Designing a minibinder against bacterial methylmalonyl-CoA mutase

The target, from bacterial methylmalonyl-CoA mutase: MIEKFEERESRRPRIMVAKIGQDGHDRGAKVVATAFADLDFDVDIGALFWMPGEVAKQAVENDAHVIGMSTKDPGHSTLLPELVKELKGLDREDIMVVVGGVIPAQDYDFLYEHGASAIFGPGTVIPVAAQKVIEELGRRHA

The starting binder, 65 residues long: DEARRILLALRVIFDVYARLDEGDDLDAIIPYYERLVRRTGDPELREIYRRVLEGLREEARRERN

Here is the predicted structure of the unmutated complex.
Amino acid sequence: MIEKFEERESRRPRIMVAKIGQDGHDRGAKVVATAFADLDFDVDIGALFWMPGEVAKQAVENDAHVIGMSTKDPGHSTLLPELVKELKGLDREDIMVVVGGVIPAQDYDFLYEHGASAIFGPGTVIPVAAQKVIEELGRRHA
Amino acid sequence: DEARRILLALRVIFDVYARLDEGDDLDAIIPYYERLVRRTGDPELREIYRRVLEGLREEARRERN
């Protein structure tokens, strides 16, 4: 018997971060991986994933709790709905999606309507919606 | 607690990506995180910033070699 039955429930959050775009993500991925290595976070740096379908597939295969979608450009209005659609097709709408990057304030309602659990703009301070994400994650993993 | 840890992690990850995406030199970014370590009152967030700082310093050493 593999001891997976005897493991207590996993308490470690598993995060996959998908960065869409360009330069610098390799250095950032190294810094982030180093920073979280000893903090009992499982962080998959999705610097290799440019397409929503690939991000969703990897998140499901890695049993991620949260996908962080980071974009430098205004691609979020296309990429977020497609990512959620791909998760739905895999029967994994339970994976939370959060959006980071430069996001026009007028797009926030659209992103929330299409599956963003939280939005982190530049210089983000914790919004009310982020509190809801904290509460929902705590509920799911309590 | 786990939800809070995840939110803190995401906040820090997106901040690191934003700073490095701007193309700033690591030697310019390191003092910014040094200030964050000194000024952050939340012990858990401060520890995450400290680890980011160590990672930045390691990358700066690697790039010099």

The site combines hydrophobic strand residues of the target, including I15, V17, V66, V98 and F120, with flanking helices that carry V32, F36, A130 and I134. Charged target residues such as K19, R27 and D38 also take part. The binder lays helix 1 across this surface, while its helix 3 follows the target between R27 and L39. All structures and outcomes here are computed, not measured, with a model's score for the interface standing in for binding.

Each mutant is made from the running best, initially the starting design, and compared with it. Mutations are always in the binder.

What does L10→E/I48→N/E63→R do? In helix 1, L10 only grazes target I15, V98 and F120. In helix 3, I48 rests on target F36, and E63 forms a salt bridge with target R27.

Result: Predicted binding is far weaker, and the binder cannot be placed reliably. Plausible costs include a charge among hydrophobic side chains, lost packing on target F36, and repulsion from target R27.

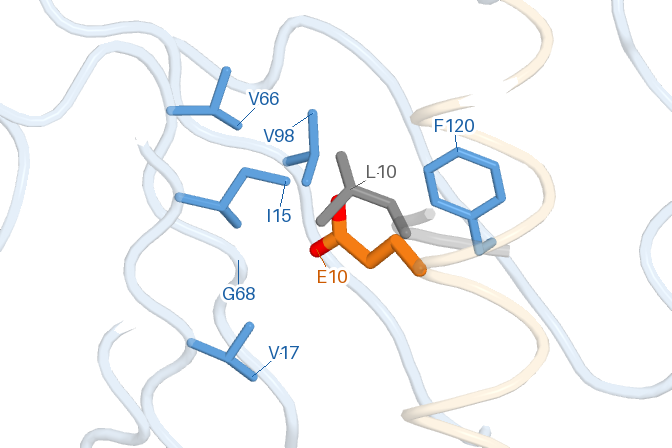
L10→E laid onto the earlier pose near target I15, V98 and F120, with the old side chain gray, the new one orange and target residues blue. In every panel, a dashed line is a polar contact in that particular model; the text counts only contacts that most of the models share.

How does L7→M/E58→R compare? L7 in helix 1 sits against target F120, A130 and I134, while E58 in helix 3 just reaches target T34.

Result: Predicted affinity is about the same, so the starting design stays. M7 keeps target F120 and A130 and trades I134 for I126 and V133, suggesting that this patch accepts another hydrophobic residue. Binder R58 remains peripheral.

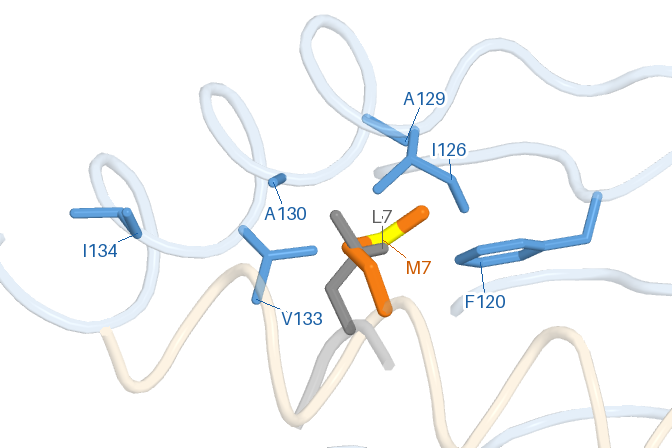
L7→M among target F120, I126, A130, V133 and I134.

What about L7→M/Y17→F? Alongside the same methionine, this removes the hydroxyl from Y17, a helix 1 residue lying against target K19, G28 and A29.

Result: The modelled interaction hardly changes, and neither mutation is kept. F17 meets target V17, K19, G28, V32 and I45, while binder R11 picks up target F120. The hydroxyl appears dispensable.

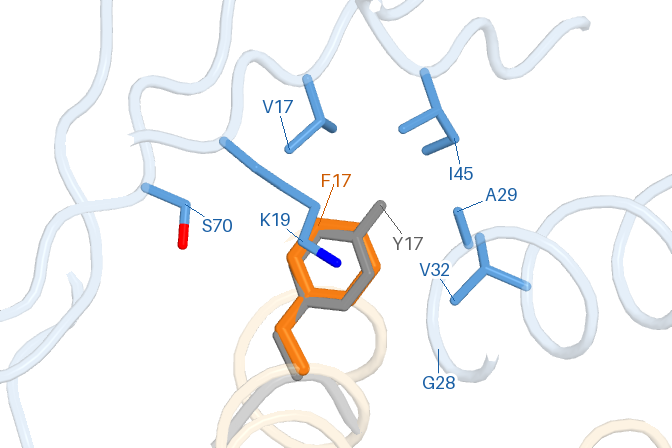
Y17→F beside target V17, K19, G28, V32 and I45.

What follows from A3→I/I13→N? Both are in helix 1, where A3 touches target I134 and I13 nestles among target V17, V32 and F36.

Result: Predicted affinity decreases, with no dependable pose to inspect. Asparagine probably suits those nonpolar neighbors poorly, though extra bulk at binder position 3 may contribute.

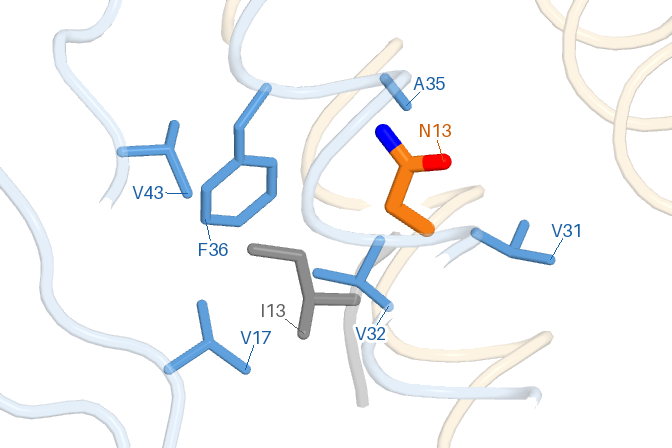
I13→N near target V17, V32, F36 and V43.

What is the effect of L7→E/I13→F? L7 covers target F120, A130 and I134, and I13 contacts target V17, V32 and F36.

Result: The modelled interaction gets weaker, leaving the pose unresolved. Glutamate would bring charge into a greasy patch, and phenylalanine may be too large for the space isoleucine fills.

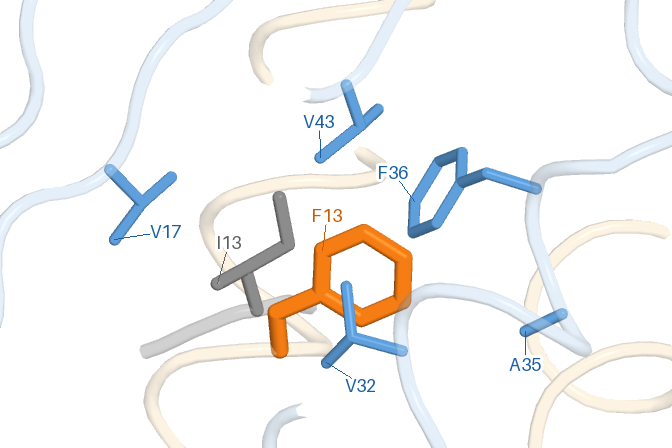
I13→F laid onto the earlier pose beside target V17, V32, F36 and V43.

How does A3→L/V16→N fare? A3 neighbors target I134, and V16, farther along helix 1, lies on target V31 and V32.

Result: The mutant is inferior by the score, and its placement is uncertain. An amide facing valines may give up water without gaining hydrogen bonds, but its effect cannot be separated from the leucine's.

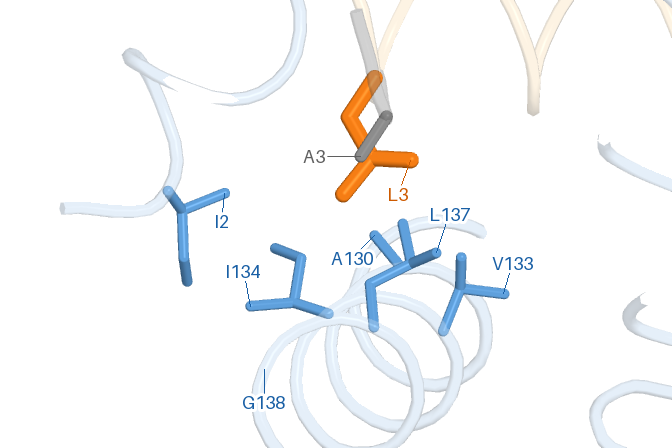
A3→L near target V133, I134 and L137.

What happens with L7→P/F14→L/E59→W? L7 adjoins target F120, A130 and I134. F14 in helix 1 lies against target G68 to S70, V98 to G100, and F120. E59 in helix 3 touches target K30.

Result: Predicted affinity decreases sharply, and no trustworthy pose emerges. Proline lacks the backbone NH needed for helical hydrogen bonding and may distort helix 1, although the other mutations could also hurt.

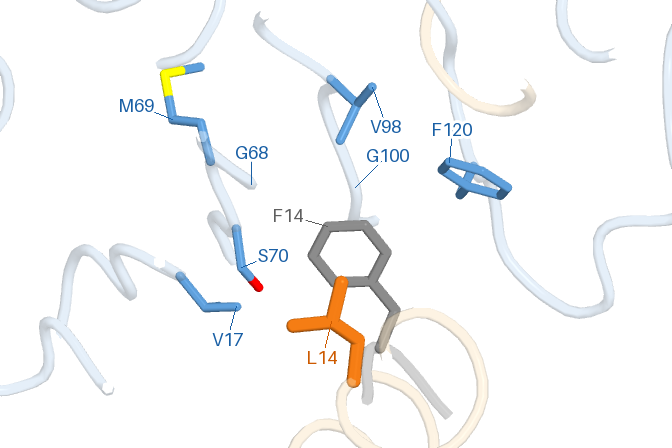
F14→L laid onto the earlier pose near target G68, S70, V98 and F120.

Does E2→Q/D21→Q change anything? Near opposite ends of helix 1, E2 skims target P13, while D21 forms a salt bridge with target K19 and a backbone hydrogen bond with K72.

Result: Predicted binding is essentially unchanged, and the starting design remains. Q2 contacts target F5 and P13 and hydrogen-bonds to E6, while binder Q21 loses both polar links. Binder L20 exchanges target R27 for V31. Gains and losses may cancel.

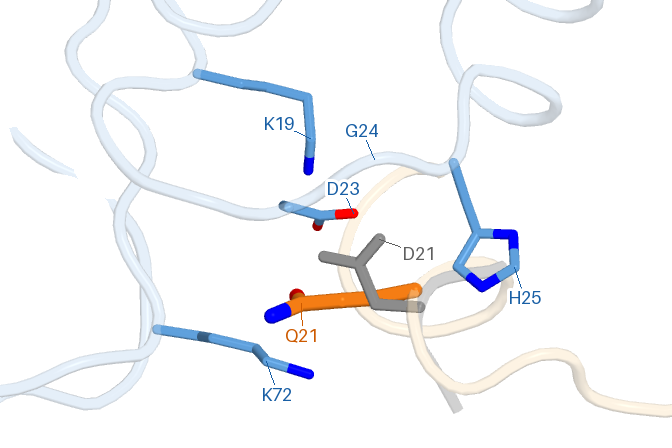
D21→Q near target K19, H25 and K72.

Where does F14→L/L20→Y/E59→L rank? F14 covers the target strands around G68 and G100, L20 in helix 1 meets target R27 and G28, and E59 borders target K30.

Result: Predicted binding is weaker, and the new contacts cannot be read reliably. Leucine may cover the strands less fully than a flat ring, but crowding by binder Y20 or loss of the glutamate could also matter.

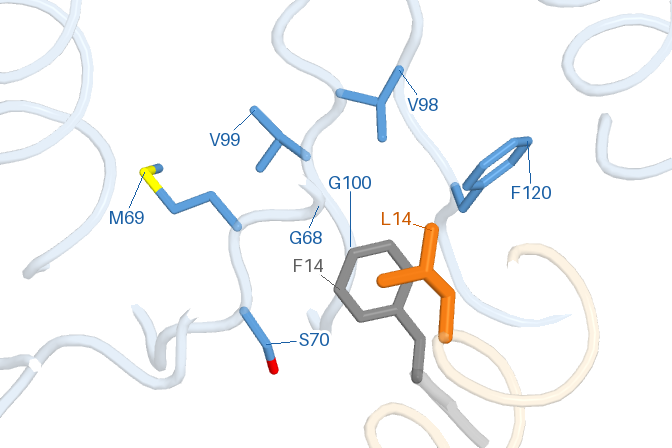
F14→L beside target G68, S70, G100 and F120.

What comes of A3→Y/G55→Y? Two small residues become aromatic: A3, beside target I134, and G55 in helix 3, which brushes target V31 and T34.

Result: The mutant is roughly level by the score and is not retained. Y55 reaches target T34 and A35 and hydrogen-bonds to D38, while binder Y3 leaves target I134 and only grazes R8. The added helix 3 contacts may merely offset that loss.

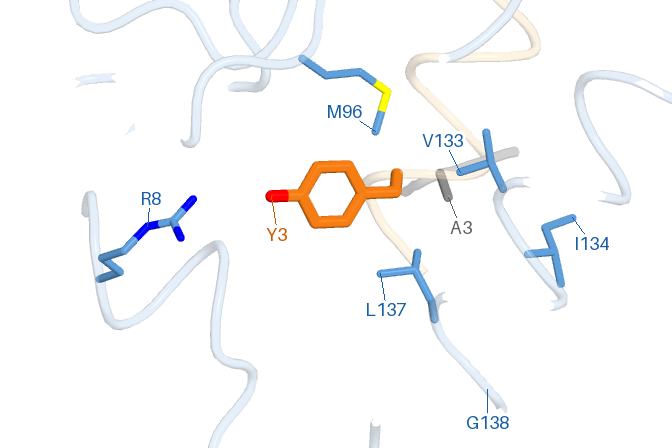
A3→Y near target R8, I134 and L137.

How does L20→V/V52→M/E63→G perform? L20 lies on target R27 and G28, V52 in helix 3 lightly contacts target V31 and A35, and E63 pairs with target R27.

Result: The modelled interaction gets much weaker, with no settled pose. Glycine removes a salt bridge and may loosen the helix, while valine shortens another contact with target R27. Methionine's share is unknown.

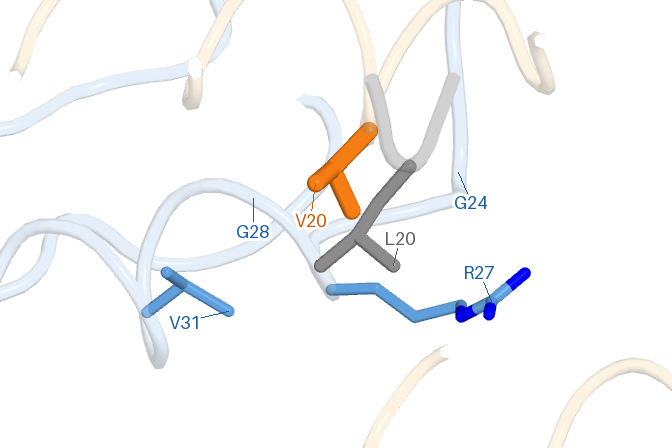
L20→V beside target G24, R27, G28 and V31.

What does E2→M/L7→V/L10→Y bring? E2 scarcely reaches target P13, L7 rests on target F120, A130 and I134, and L10 sits loosely by target I15, V98 and F120.

Result: Predicted affinity increases, and this becomes the running best. M2 lies against target P13 and H65, and binder V7 against target F120, A130 and V133. Binder Y10 spreads over the target strands, hydrogen-bonding to the backbone of M16, V66 and G68. Fuller packing probably helps, but no single mutation can be credited.

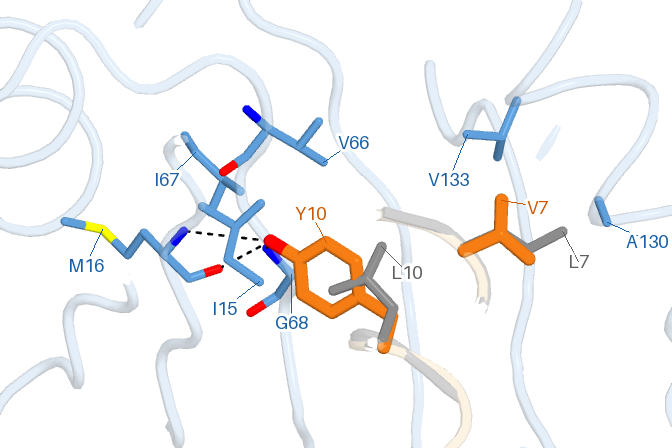
L10→Y and L7→V near target M16, V66, G68, A130 and V133.

And I6→L/F14→Y? In helix 1, I6 contacts target P13, I15 and V66, while F14 faces target G68 to S70, V99, G100 and F120.

Result: Predicted binding is weaker, and the pose is uncertain. The close fit around binder F14 may leave no room for a hydroxyl, or leucine's different branching may fit poorly at position 6.

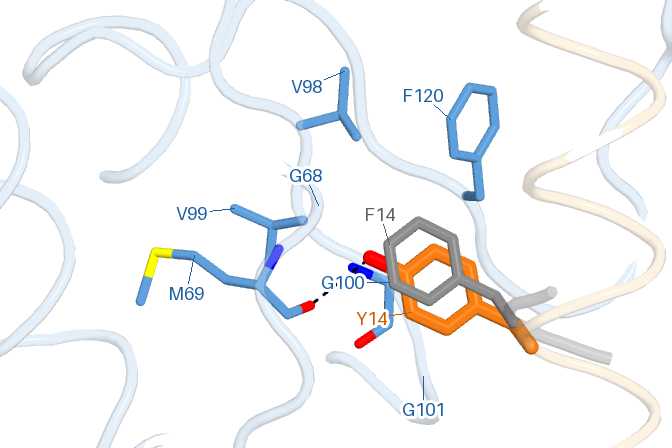
F14→Y near target G68, M69, G100 and F120.

What difference does A9→I/Y17→F make? A9 in helix 1 touches target F36 and F41. Binder Y17 now contacts target V17, K19, G28, A29, V32 and S70.

Result: Predicted affinity holds about steady, so neither mutation is carried forward. I9 keeps the same partners, and F17 retains target V17, K19, G28 and S70. Elsewhere, binder R51 gains a hydrogen bond to the target backbone while binder R5 loses such bonds, perhaps an even exchange.

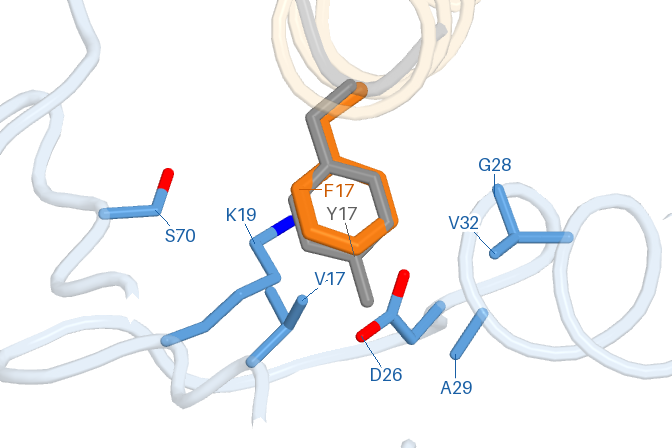
Y17→F among target V17, K19, G28 and S70.

What about the pairing Y17→F/V52→I? Y17 has those same neighbors, and V52 now rests on target V31.

Result: The mutant is superior by the score and becomes the running best. F17 contacts target V17, K19, G28 and A29, while binder I52 spans target V31 and A35. Since Y17→F brought no gain in other pairings, isoleucine's extra reach is the likelier cause, though it is not tested alone.

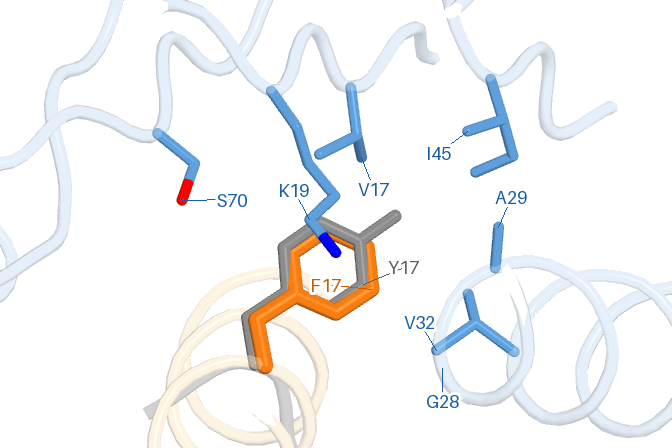
Y17→F beside target V17, K19, G28 and A29.

How does D1→S/Y10→L turn out? D1, at the binder's tip, has no lasting target contact. Y10 lies against target I15, V17, V66, G68, V98 and F120 and makes backbone hydrogen bonds.

Result: Predicted binding is stronger, and both mutations are kept. The restored L10 touches target V66, V98 and F120 without those hydrogen bonds, and binder S1 remains free. Binder I6 gains target H65 and L137 but loses V66. The contacts do not clearly explain the gain, but tyrosine's hydrogen bonds appear unnecessary.

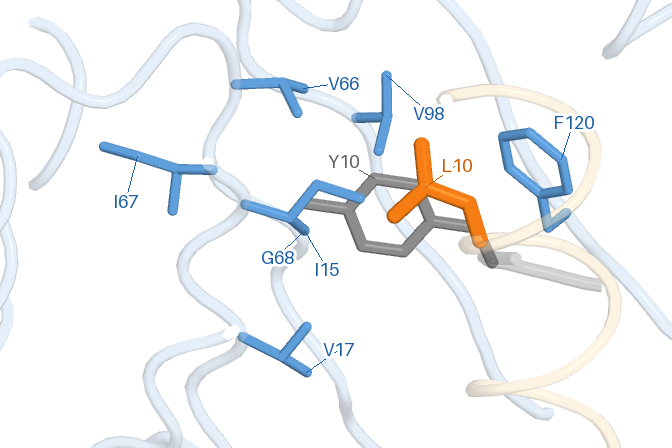
Y10→L among target I15, V66, V98 and F120.

What does F14→L/D21→E/E59→A yield? F14 spans target G68 to S70, V98 to G100, and F120. Binder D21 pairs with target K19, and binder E59 now touches target R27.

Result: Predicted affinity decreases, and the running best stands. L14 retains only target G68, S70 and G100. Binder E21 preserves the salt bridge, while A59 just brushes target V31. Reduced strand coverage is a likely cost, consistent with every mutant replacing F14, though none changes it alone.

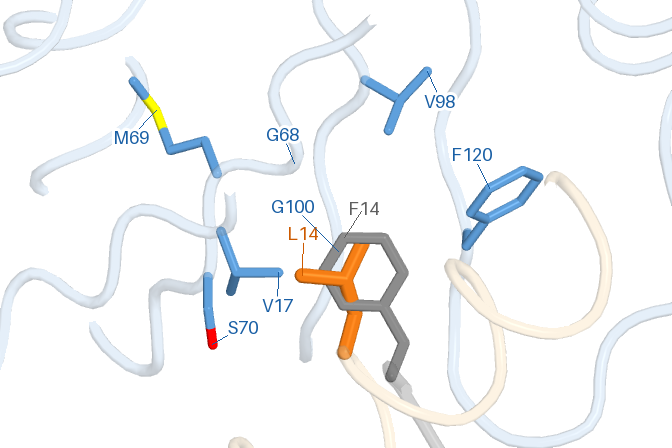
F14→L near target G68, S70, V98, G100 and F120.

What results from R4→L/Y32→R? Neither R4 in helix 1 nor Y32 in helix 2 touches the target consistently.

Result: The modelled interaction gets stronger, and both mutations are carried forward. L4 only skims target I134, and binder R32 makes no lasting contact. Elsewhere, binder V12, I13 and F17 gain target F36, I15 and H25, respectively, while some other contacts disappear. The mutated residues' own contacts do not explain the gain, which may be indirect.

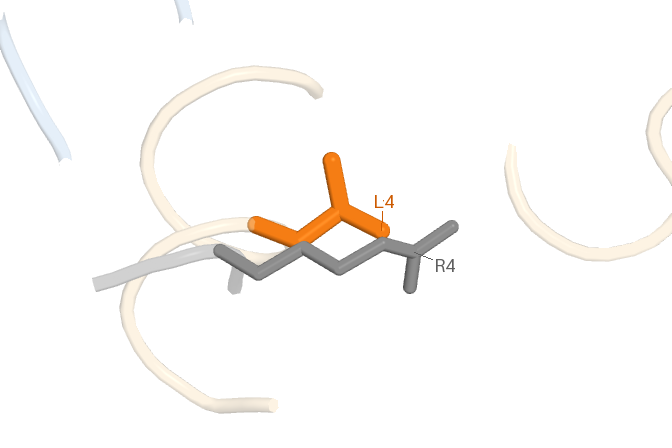
R4→L, with no target residue close enough to be drawn.

This last mutant is the overall best, far superior by the score to the starting design, and its interface is predicted with confidence. It carries D1→S/E2→M/R4→L/L7→V/Y17→F/Y32→R/V52→I.

Its sequence: SMALRIVLALRVIFDVFARLDEGDDLDAIIPRYERLVRRTGDPELREIYRRILEGLREEARRERN

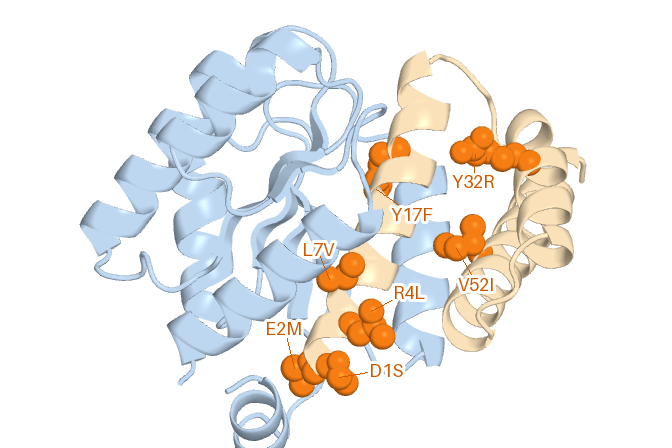
The final complex, with the target pale blue, the binder pale orange and side chains that differ from the start as orange spheres.

For this target, the predictions favor a continuous hydrophobic face on binder helix 1. Phenylalanine at position 14 covers the target strands around G68 and G100, flanked by aliphatic binder residues at 6, 7, 10, 13 and 16. Position 17 suits an aromatic ring, with no hydroxyl required, and methionine at 2 extends the face to target P13 and H65. On helix 3, the favored design places isoleucines at 48 and 52 against the target helix bearing V32, A35 and F36. Around this core, binder D21, R51, E59 and E63 pair with target K19, D38, K30 and R27, respectively, although the D21 bridge appears replaceable.

Because the mutations come in groups, the warnings are inferences. The predictions disfavor designs with charge at binder position 7 or 10, asparagine at 13, 16 or 48, proline within helix 1, a bulky ring at 13, a replacement for F14, or loss of the acid at 63.